User: My starting design is a nanobody against the chemotaxis phosphatase CheX from Anaerosporobacter. How does it sit?

Target: MNQLTLDVGELFINIYKEVTAYLSCVELKDVLPFEVEGDCISGRIETKPDAPYDLVLFCCMSQELAKQIVNDMSNGNVSSQEDIIIYIKEYINIASGRAVSTINNHIGKSARFCIPEVQNGKLDIGATDRYESYASVFFRSEYGEMILKVAYTINCCLKLTDRV

Nanobody: QVQLVESGGGLVQPGGSLRLSCVASGFTPERLGINLVGWFRQAPGKEREGLSLISLSSSGSTSYSDSVKGRFTISRDNAKNTVYLQMNSLKPEDTAVYYCVAIRDTIPGTNFYWGQGTQVTVSS

A model of the two together, with the target as the first chain:
Amino acid sequence: MNQLTLDVGELFINIYKEVTAYLSCVELKDVLPFEVEGDCISGRIETKPDAPYDLVLFCCMSQELAKQIVNDMSNGNVSSQEDIIIYIKEYINIASGRAVSTINNHIGKSARFCIPEVQNGKLDIGATDRYESYASVFFRSEYGEMILKVAYTINCCLKLTDRV
Amino acid sequence: QVQLVESGGGLVQPGGSLRLSCVASGFTPERLGINLVGWFRQAPGKEREGLSLISLSSSGSTSYSDSVKGRFTISRDNAKNTVYLQMNSLKPEDTAVYYCVAIRDTIPGTNFYWGQGTQVTVSS
């Protein structure tokens, strides 16, 4: 088995399904691609600048799906859109943190994420042509849709950071 | 402009087979960022349903919906710009208009380019 061939798309599919089922009553089903429609909440999380590899994840989900996940995470105690954004930051941090931990264990490196950015509507993606690889994941659920887009460069020869 | 022309539709009996073709023109994958090609369908009174996609990358990865997995096979011609859908064990429920789709799936967004469609009718 070639341990240098990591299926990042499959990793994020499995982790996001698992974390969503743990934090909420929502079931995500991975589906074929679709175009994004309507209002959304978007998030970005990326590895720290001195990380031994580069990865950025963009998450876009329908408002209704975000509200349902947050309602379940908060036991119904969310009262504002600003609170929804705070909870979605934590949701992305938990799920993407597990993904990076799995990658770290697989390749023997120790990357960490910056704090996620989350807002209503679409995020400014910026330039993504510096990454070697991309994966997209499309989910549907009873409450709406979610898309993950991951750009990454994972190099087994990257030096490890000496900070923890 | 991306232009997609489907062919190979028609009338077939249950249990039969058809092979759909999609010829793409007016683009190269690299110039337009198109990285997936495949097939969707729409039965009367129903929403469009994704069936199968093939990646235009060197991997040539394929994916299938559960409704057609094991019965339908997507493939790409080495001569370029032609994608096929082999449909076996056809059922009356497969009756629909079948669309070839080219997809630009990039980090900023996902865009679909649709063909005009070809009718497939499965009836005894």

Advisor: It lies across several CheX strands and nearby loops, mainly using CDR3, whose contacts cluster around target K149. Every structure and outcome here is a prediction rather than a measurement. Numbering is sequential along each chain.

User: Binder T110, in CDR3, rests against target F138 and hydrogen-bonds to target K149. What does T110V do?

Advisor: Predicted affinity falls. Valine still meets F138, and CDR2 gains contacts with target D162 and V164, but the bond to K149 disappears. The missing hydroxyl is the likely cost.

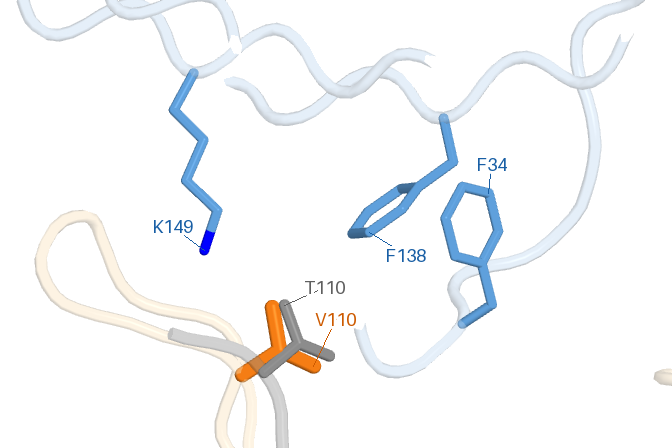
T110V with target F34, F138 and K149: old side chain gray, new orange, target blue. These views use one predicted model apiece and draw its polar contacts as dashes; only those that persist from model to model count as bonds in the text.

User: And I107R? This CDR3 isoleucine nestles among target F58, I125, T128, Y134 and K149.

Advisor: The variant is expected to be a much weaker binder, and cannot be placed reliably. A long, charged side chain probably suits this largely hydrophobic pocket poorly.

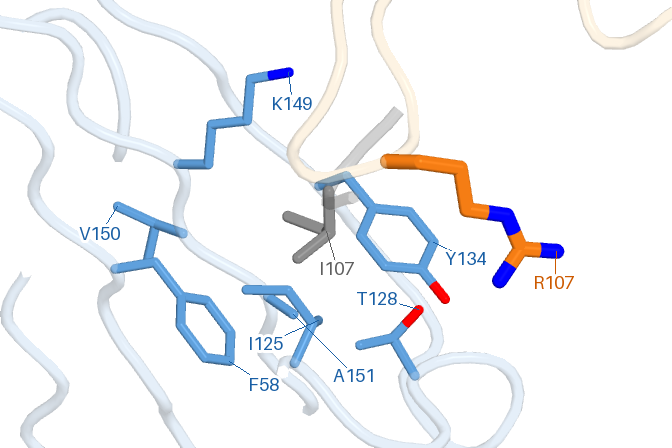
I107R laid onto the earlier pose, near target F58, I125 and Y134.

User: Binder F112 lies along target P33, F34 and E35, with a backbone hydrogen bond to E35. How does F112Y fare?

Advisor: It comes out far behind in the prediction. No dependable pose emerges, so contacts cannot explain why; perhaps the added hydroxyl lacks room.

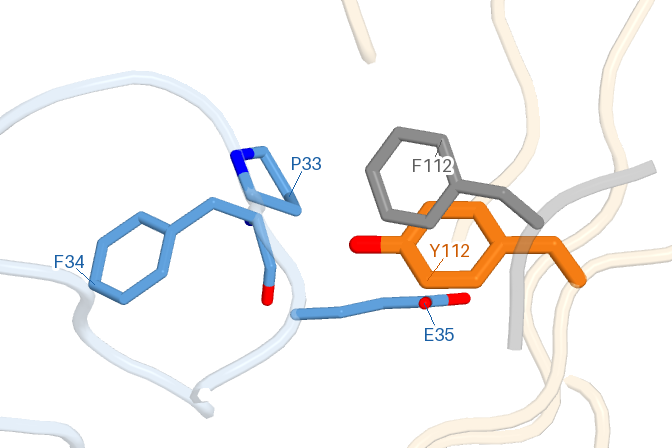
F112Y beside target P33, F34 and E35.

User: What about D105F? This CDR3 aspartate touches the target's F138, hydrogen-bonds to its S136 and forms a salt bridge with its K149.

Advisor: Predicted binding is weaker. The nanobody sits differently, with the phenylalanine against target M73, Y87, E90 and I94. Losing the charge pair and hydrogen bond may release the original arrangement.

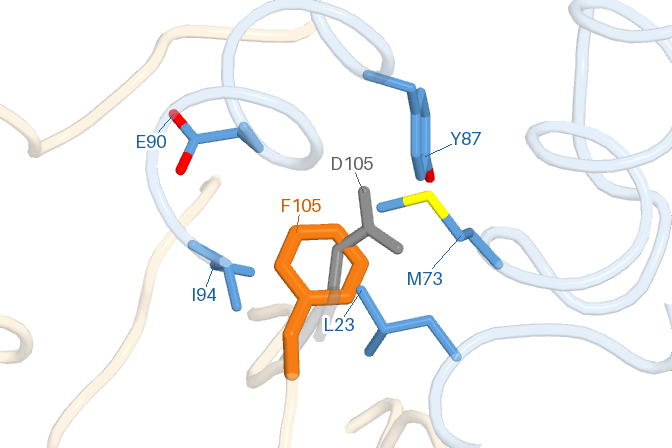
D105F near target M73, Y87, E90 and I94, with the old binder laid onto the new pose.

User: Back in the pocket by target F58 and I125, what does I107L do?

Advisor: The modelled interface improves, making this variant the incumbent. Leucine keeps the isoleucine's partners and adds target A151. Branching farther from the backbone seems to fit better while preserving the hydrophobic character that arginine lacks.

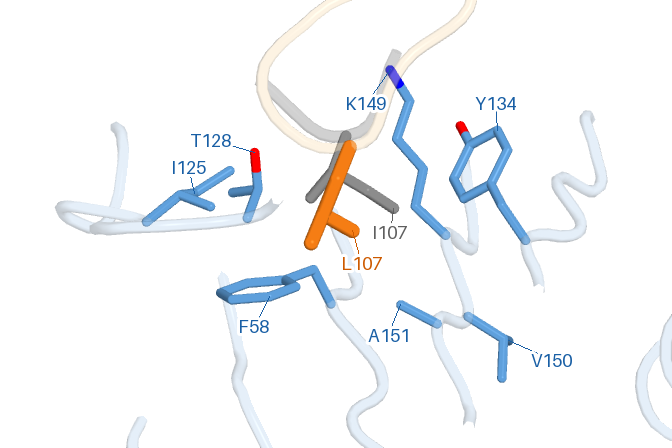
I107L among target F58, I125, Y134 and A151.

User: Next door, binder P108 leans on target T128. What happens with P108R?

Advisor: Predicted affinity rises, and the change joins I107L in the incumbent. Arginine lies against target I125, with no salt bridge apparent. Its longer reach may help, as may lifting proline's backbone constraint.

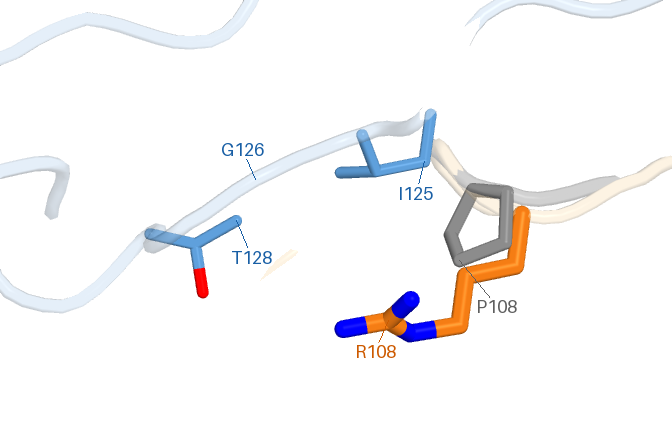
P108R with target I125, G126 and T128.

User: Binder I103, in CDR3, only grazes target P33. How about I103Y?

Advisor: Predicted binding is far weaker, with no trustworthy placement. So light a contact hardly explains that; the bulkier ring might disturb the shape of CDR3.

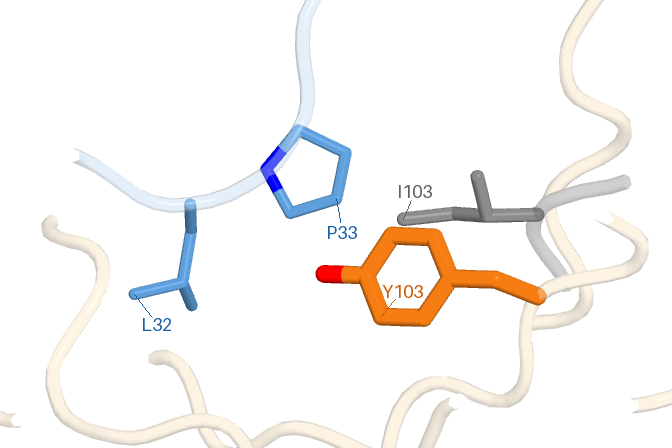
I103Y near target L32 and P33.

User: Binder T106 hydrogen-bonds through its backbone to target Y134 and K149. Does T106D matter?

Advisor: Predicted affinity is about the same, so threonine stays. Both bonds persist, plausibly because another small side chain leaves the backbone in place.

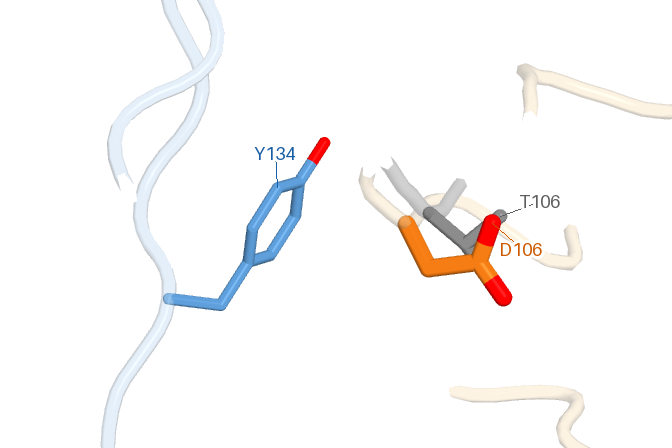
T106D beside target Y134.

User: In CDR1, R31 hydrogen-bonds to target T128 and to the target backbone at T128 and Y131. What about R31L?

Advisor: The modelled interface deteriorates. Leucine finds no lasting partner, and binder L53 loses touch with target L32. Leucine's side chain cannot donate hydrogen bonds, which probably accounts for the loss.

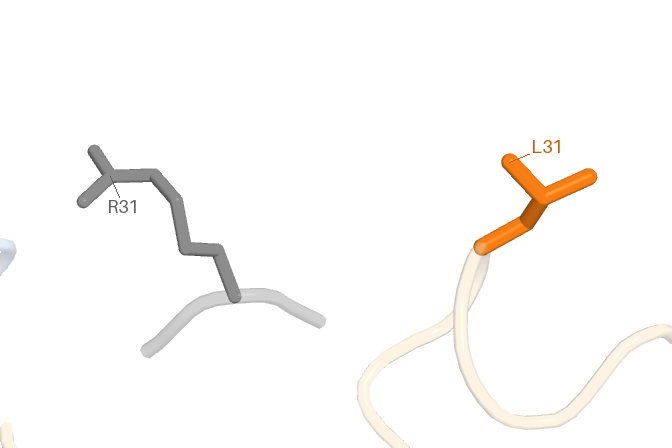
R31L, with the old binder laid onto the new pose.

User: Also in CDR1, I34 rests on target Y134. What does I34E give?

Advisor: It comes out ahead in the prediction and is carried forward. Glutamate makes no consistent contact with CheX, so the contacts leave this gain unexplained.

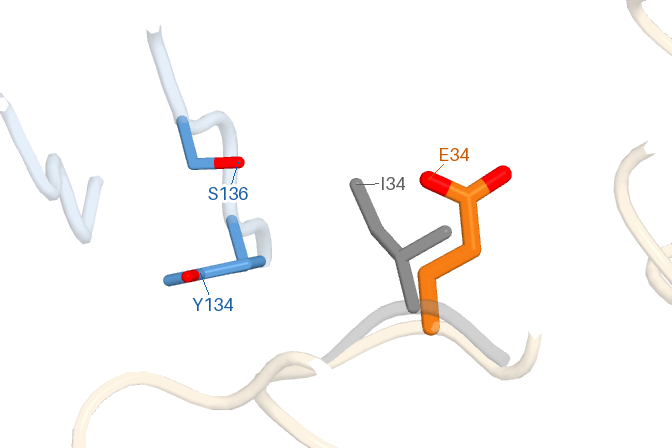
I34E near target Y134 and S136.

User: CDR2's L53 sits against target L32 and P33. How does L53W compare?

Advisor: Predicted affinity falls sharply. Tryptophan retains target L32 but loses P33, suggesting that its broad rings fit this loop poorly.

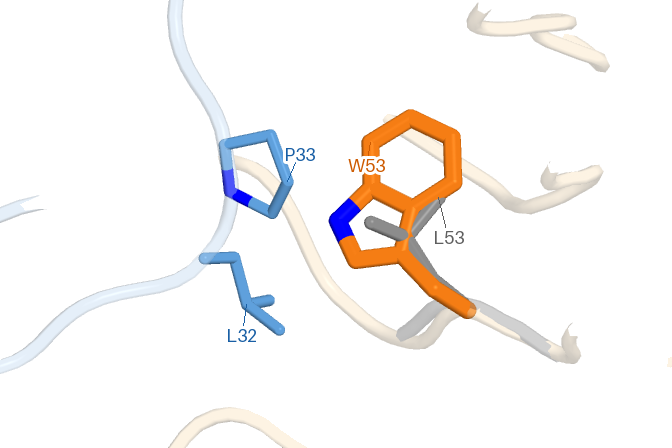
L53W with target L32 and P33.

User: Binder G33, in CDR1, just brushes target Y134. And G33Y?

Advisor: This is expected to be a weaker binder. Tyrosine still only skims Y134, so the contacts offer little explanation. The loop may rely on glycine's flexibility.

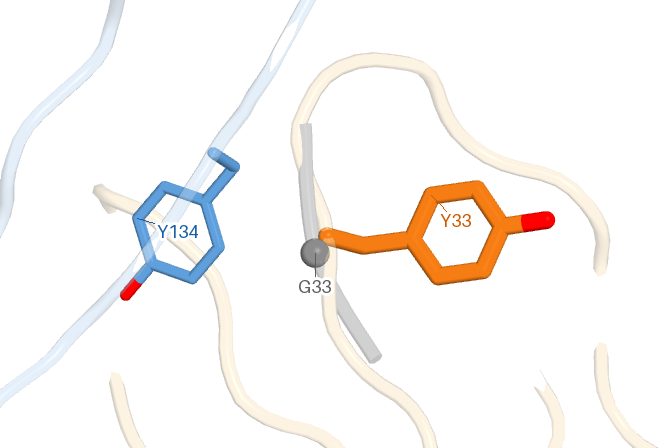
G33Y beside target Y134.

User: What if the leucine against target L32 and P33 becomes phenylalanine, L53F?

Advisor: The variant comes out behind in the prediction. As with tryptophan, the contact with target P33 goes. Both results suggest that a branched aliphatic side chain fits here better than an aromatic one.

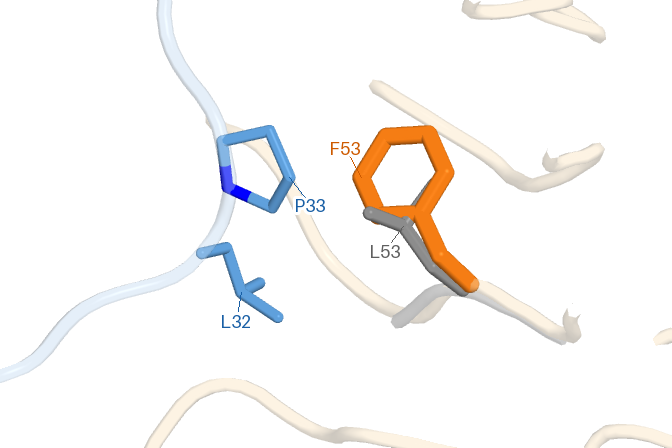
L53F with target L32 and P33.

User: The binder's own L32, in CDR1, touches target T128, Y131, E132, S133, Y134 and A151. What does L32Y do?

Advisor: Predicted binding is weaker. Tyrosine meets only target D129 and Y131, bonding to the D129 backbone, while binder R31 loses its hydrogen bonds. The ring appears too large for leucine's niche, and new CDR3 contacts with target G126 and T128 do not seem to compensate.

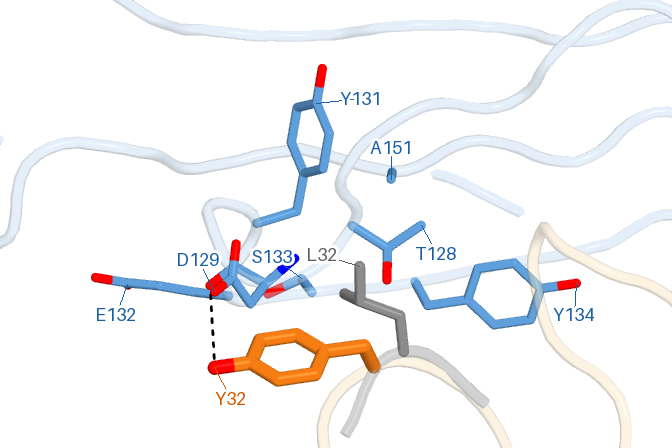
L32Y among target T128, D129, Y131 and Y134.

User: In the incumbent, F112 still covers target P33, F34 and E35. How about F112T?

Advisor: The modelled interface deteriorates. Threonine makes a backbone hydrogen bond to E35, and binder L36 reaches P33, but the ring's packing is gone. Taken with F112Y, this points to a preference for a sizeable, wholly nonpolar side chain.

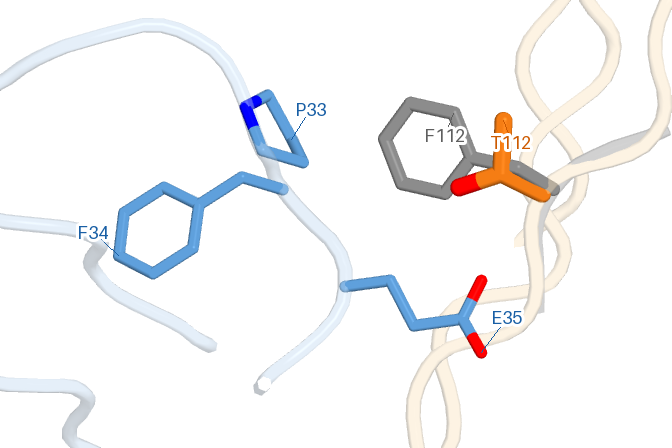
F112T beside target P33, F34 and E35.

User: Binder G109 has a backbone hydrogen bond to target K149. What comes of G109D?

Advisor: Predicted binding is essentially unchanged, and the incumbent stands. The backbone bond survives, but aspartate adds no salt bridge to the lysine.

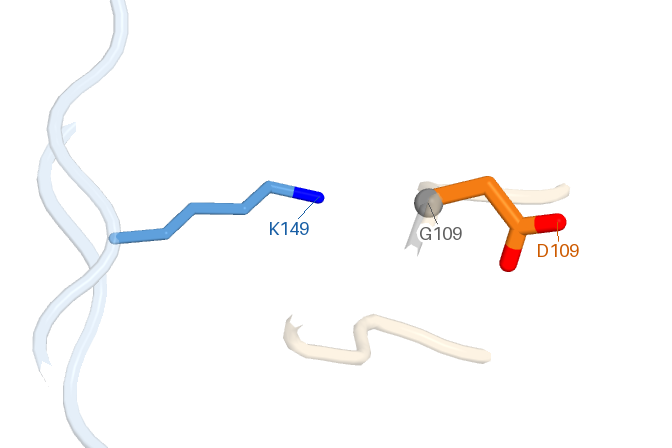
G109D with target K149.

User: And T106W, where the binder's backbone bonds to target Y134 and K149?

Advisor: Predicted affinity falls steeply. The Y134 bond vanishes, as do binder R31's hydrogen bonds, while binder L36, L53 and S63 pick up target V164. Since aspartate is tolerated here, tryptophan's bulk probably shifts the interface.

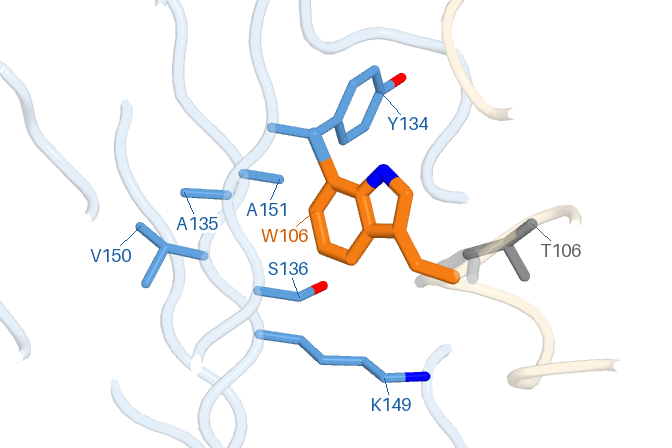
T106W near target Y134, S136 and K149.

User: What about G109N, at the glycine whose backbone bonds to target K149?

Advisor: It comes out about level in the prediction, so glycine stays. Asparagine keeps that bond, as aspartate does, suggesting that the backbone is what counts here.

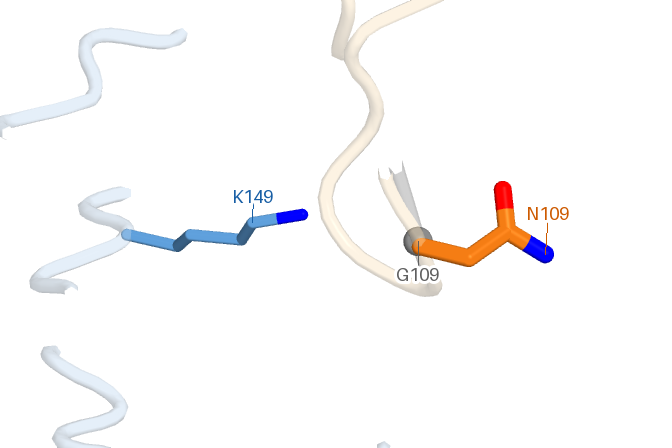
G109N with target K149.

User: Which design ranks best overall?

Advisor: The incumbent carrying I34E, I107L and P108R. It is expected to be a much stronger binder than the start, and its interface is predicted with confidence.

Its sequence: QVQLVESGGGLVQPGGSLRLSCVASGFTPERLGENLVGWFRQAPGKEREGLSLISLSSSGSTSYSDSVKGRFTISRDNAKNTVYLQMNSLKPEDTAVYYCVAIRDTLRGTNFYWGQGTQVTVSS

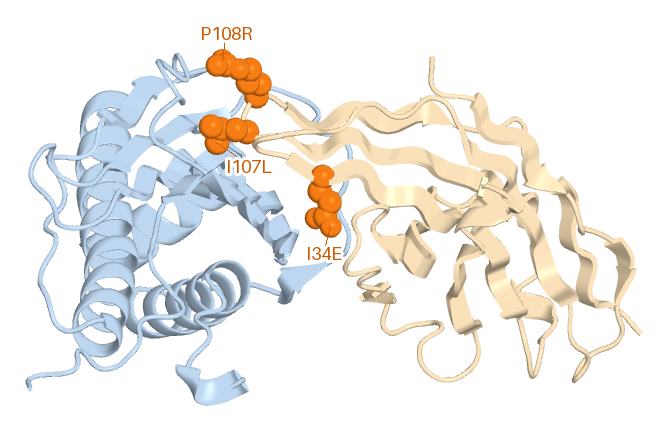
The final complex, target pale blue and binder pale orange, with changed side chains as orange spheres.

User: What does this target want from a binder?

Advisor: The predictions favor closely fitting hydrophobic side chains around a polar center. At that center, target K149 takes a salt bridge from binder D105, a hydrogen bond from T110, and backbone bonds from positions 106 and 109. Keep the acid at 105 and the hydroxyl at 110; small polar replacements are tolerated at 106 and 109.

Around them, the favored binder has leucine at 107 for the pocket by target F58, leucines at 32 and 53, and phenylalanine at 112 along target P33 to E35. Its R31 supplies hydrogen bonds to the loop around target T128. Arginine at 108 and glutamate at 34 are also preferred, for less clear reasons. Framework D66 forms a salt bridge with target K29, though no variant tests it.

The predictions argue against arginine at 107, shrinking 112, and removing the polar groups at 31, 105 or 110. They also discourage added bulk: every new aromatic side chain tried, at binder positions 32, 33, 53, 103, 105, 106 and 112, lowers predicted affinity.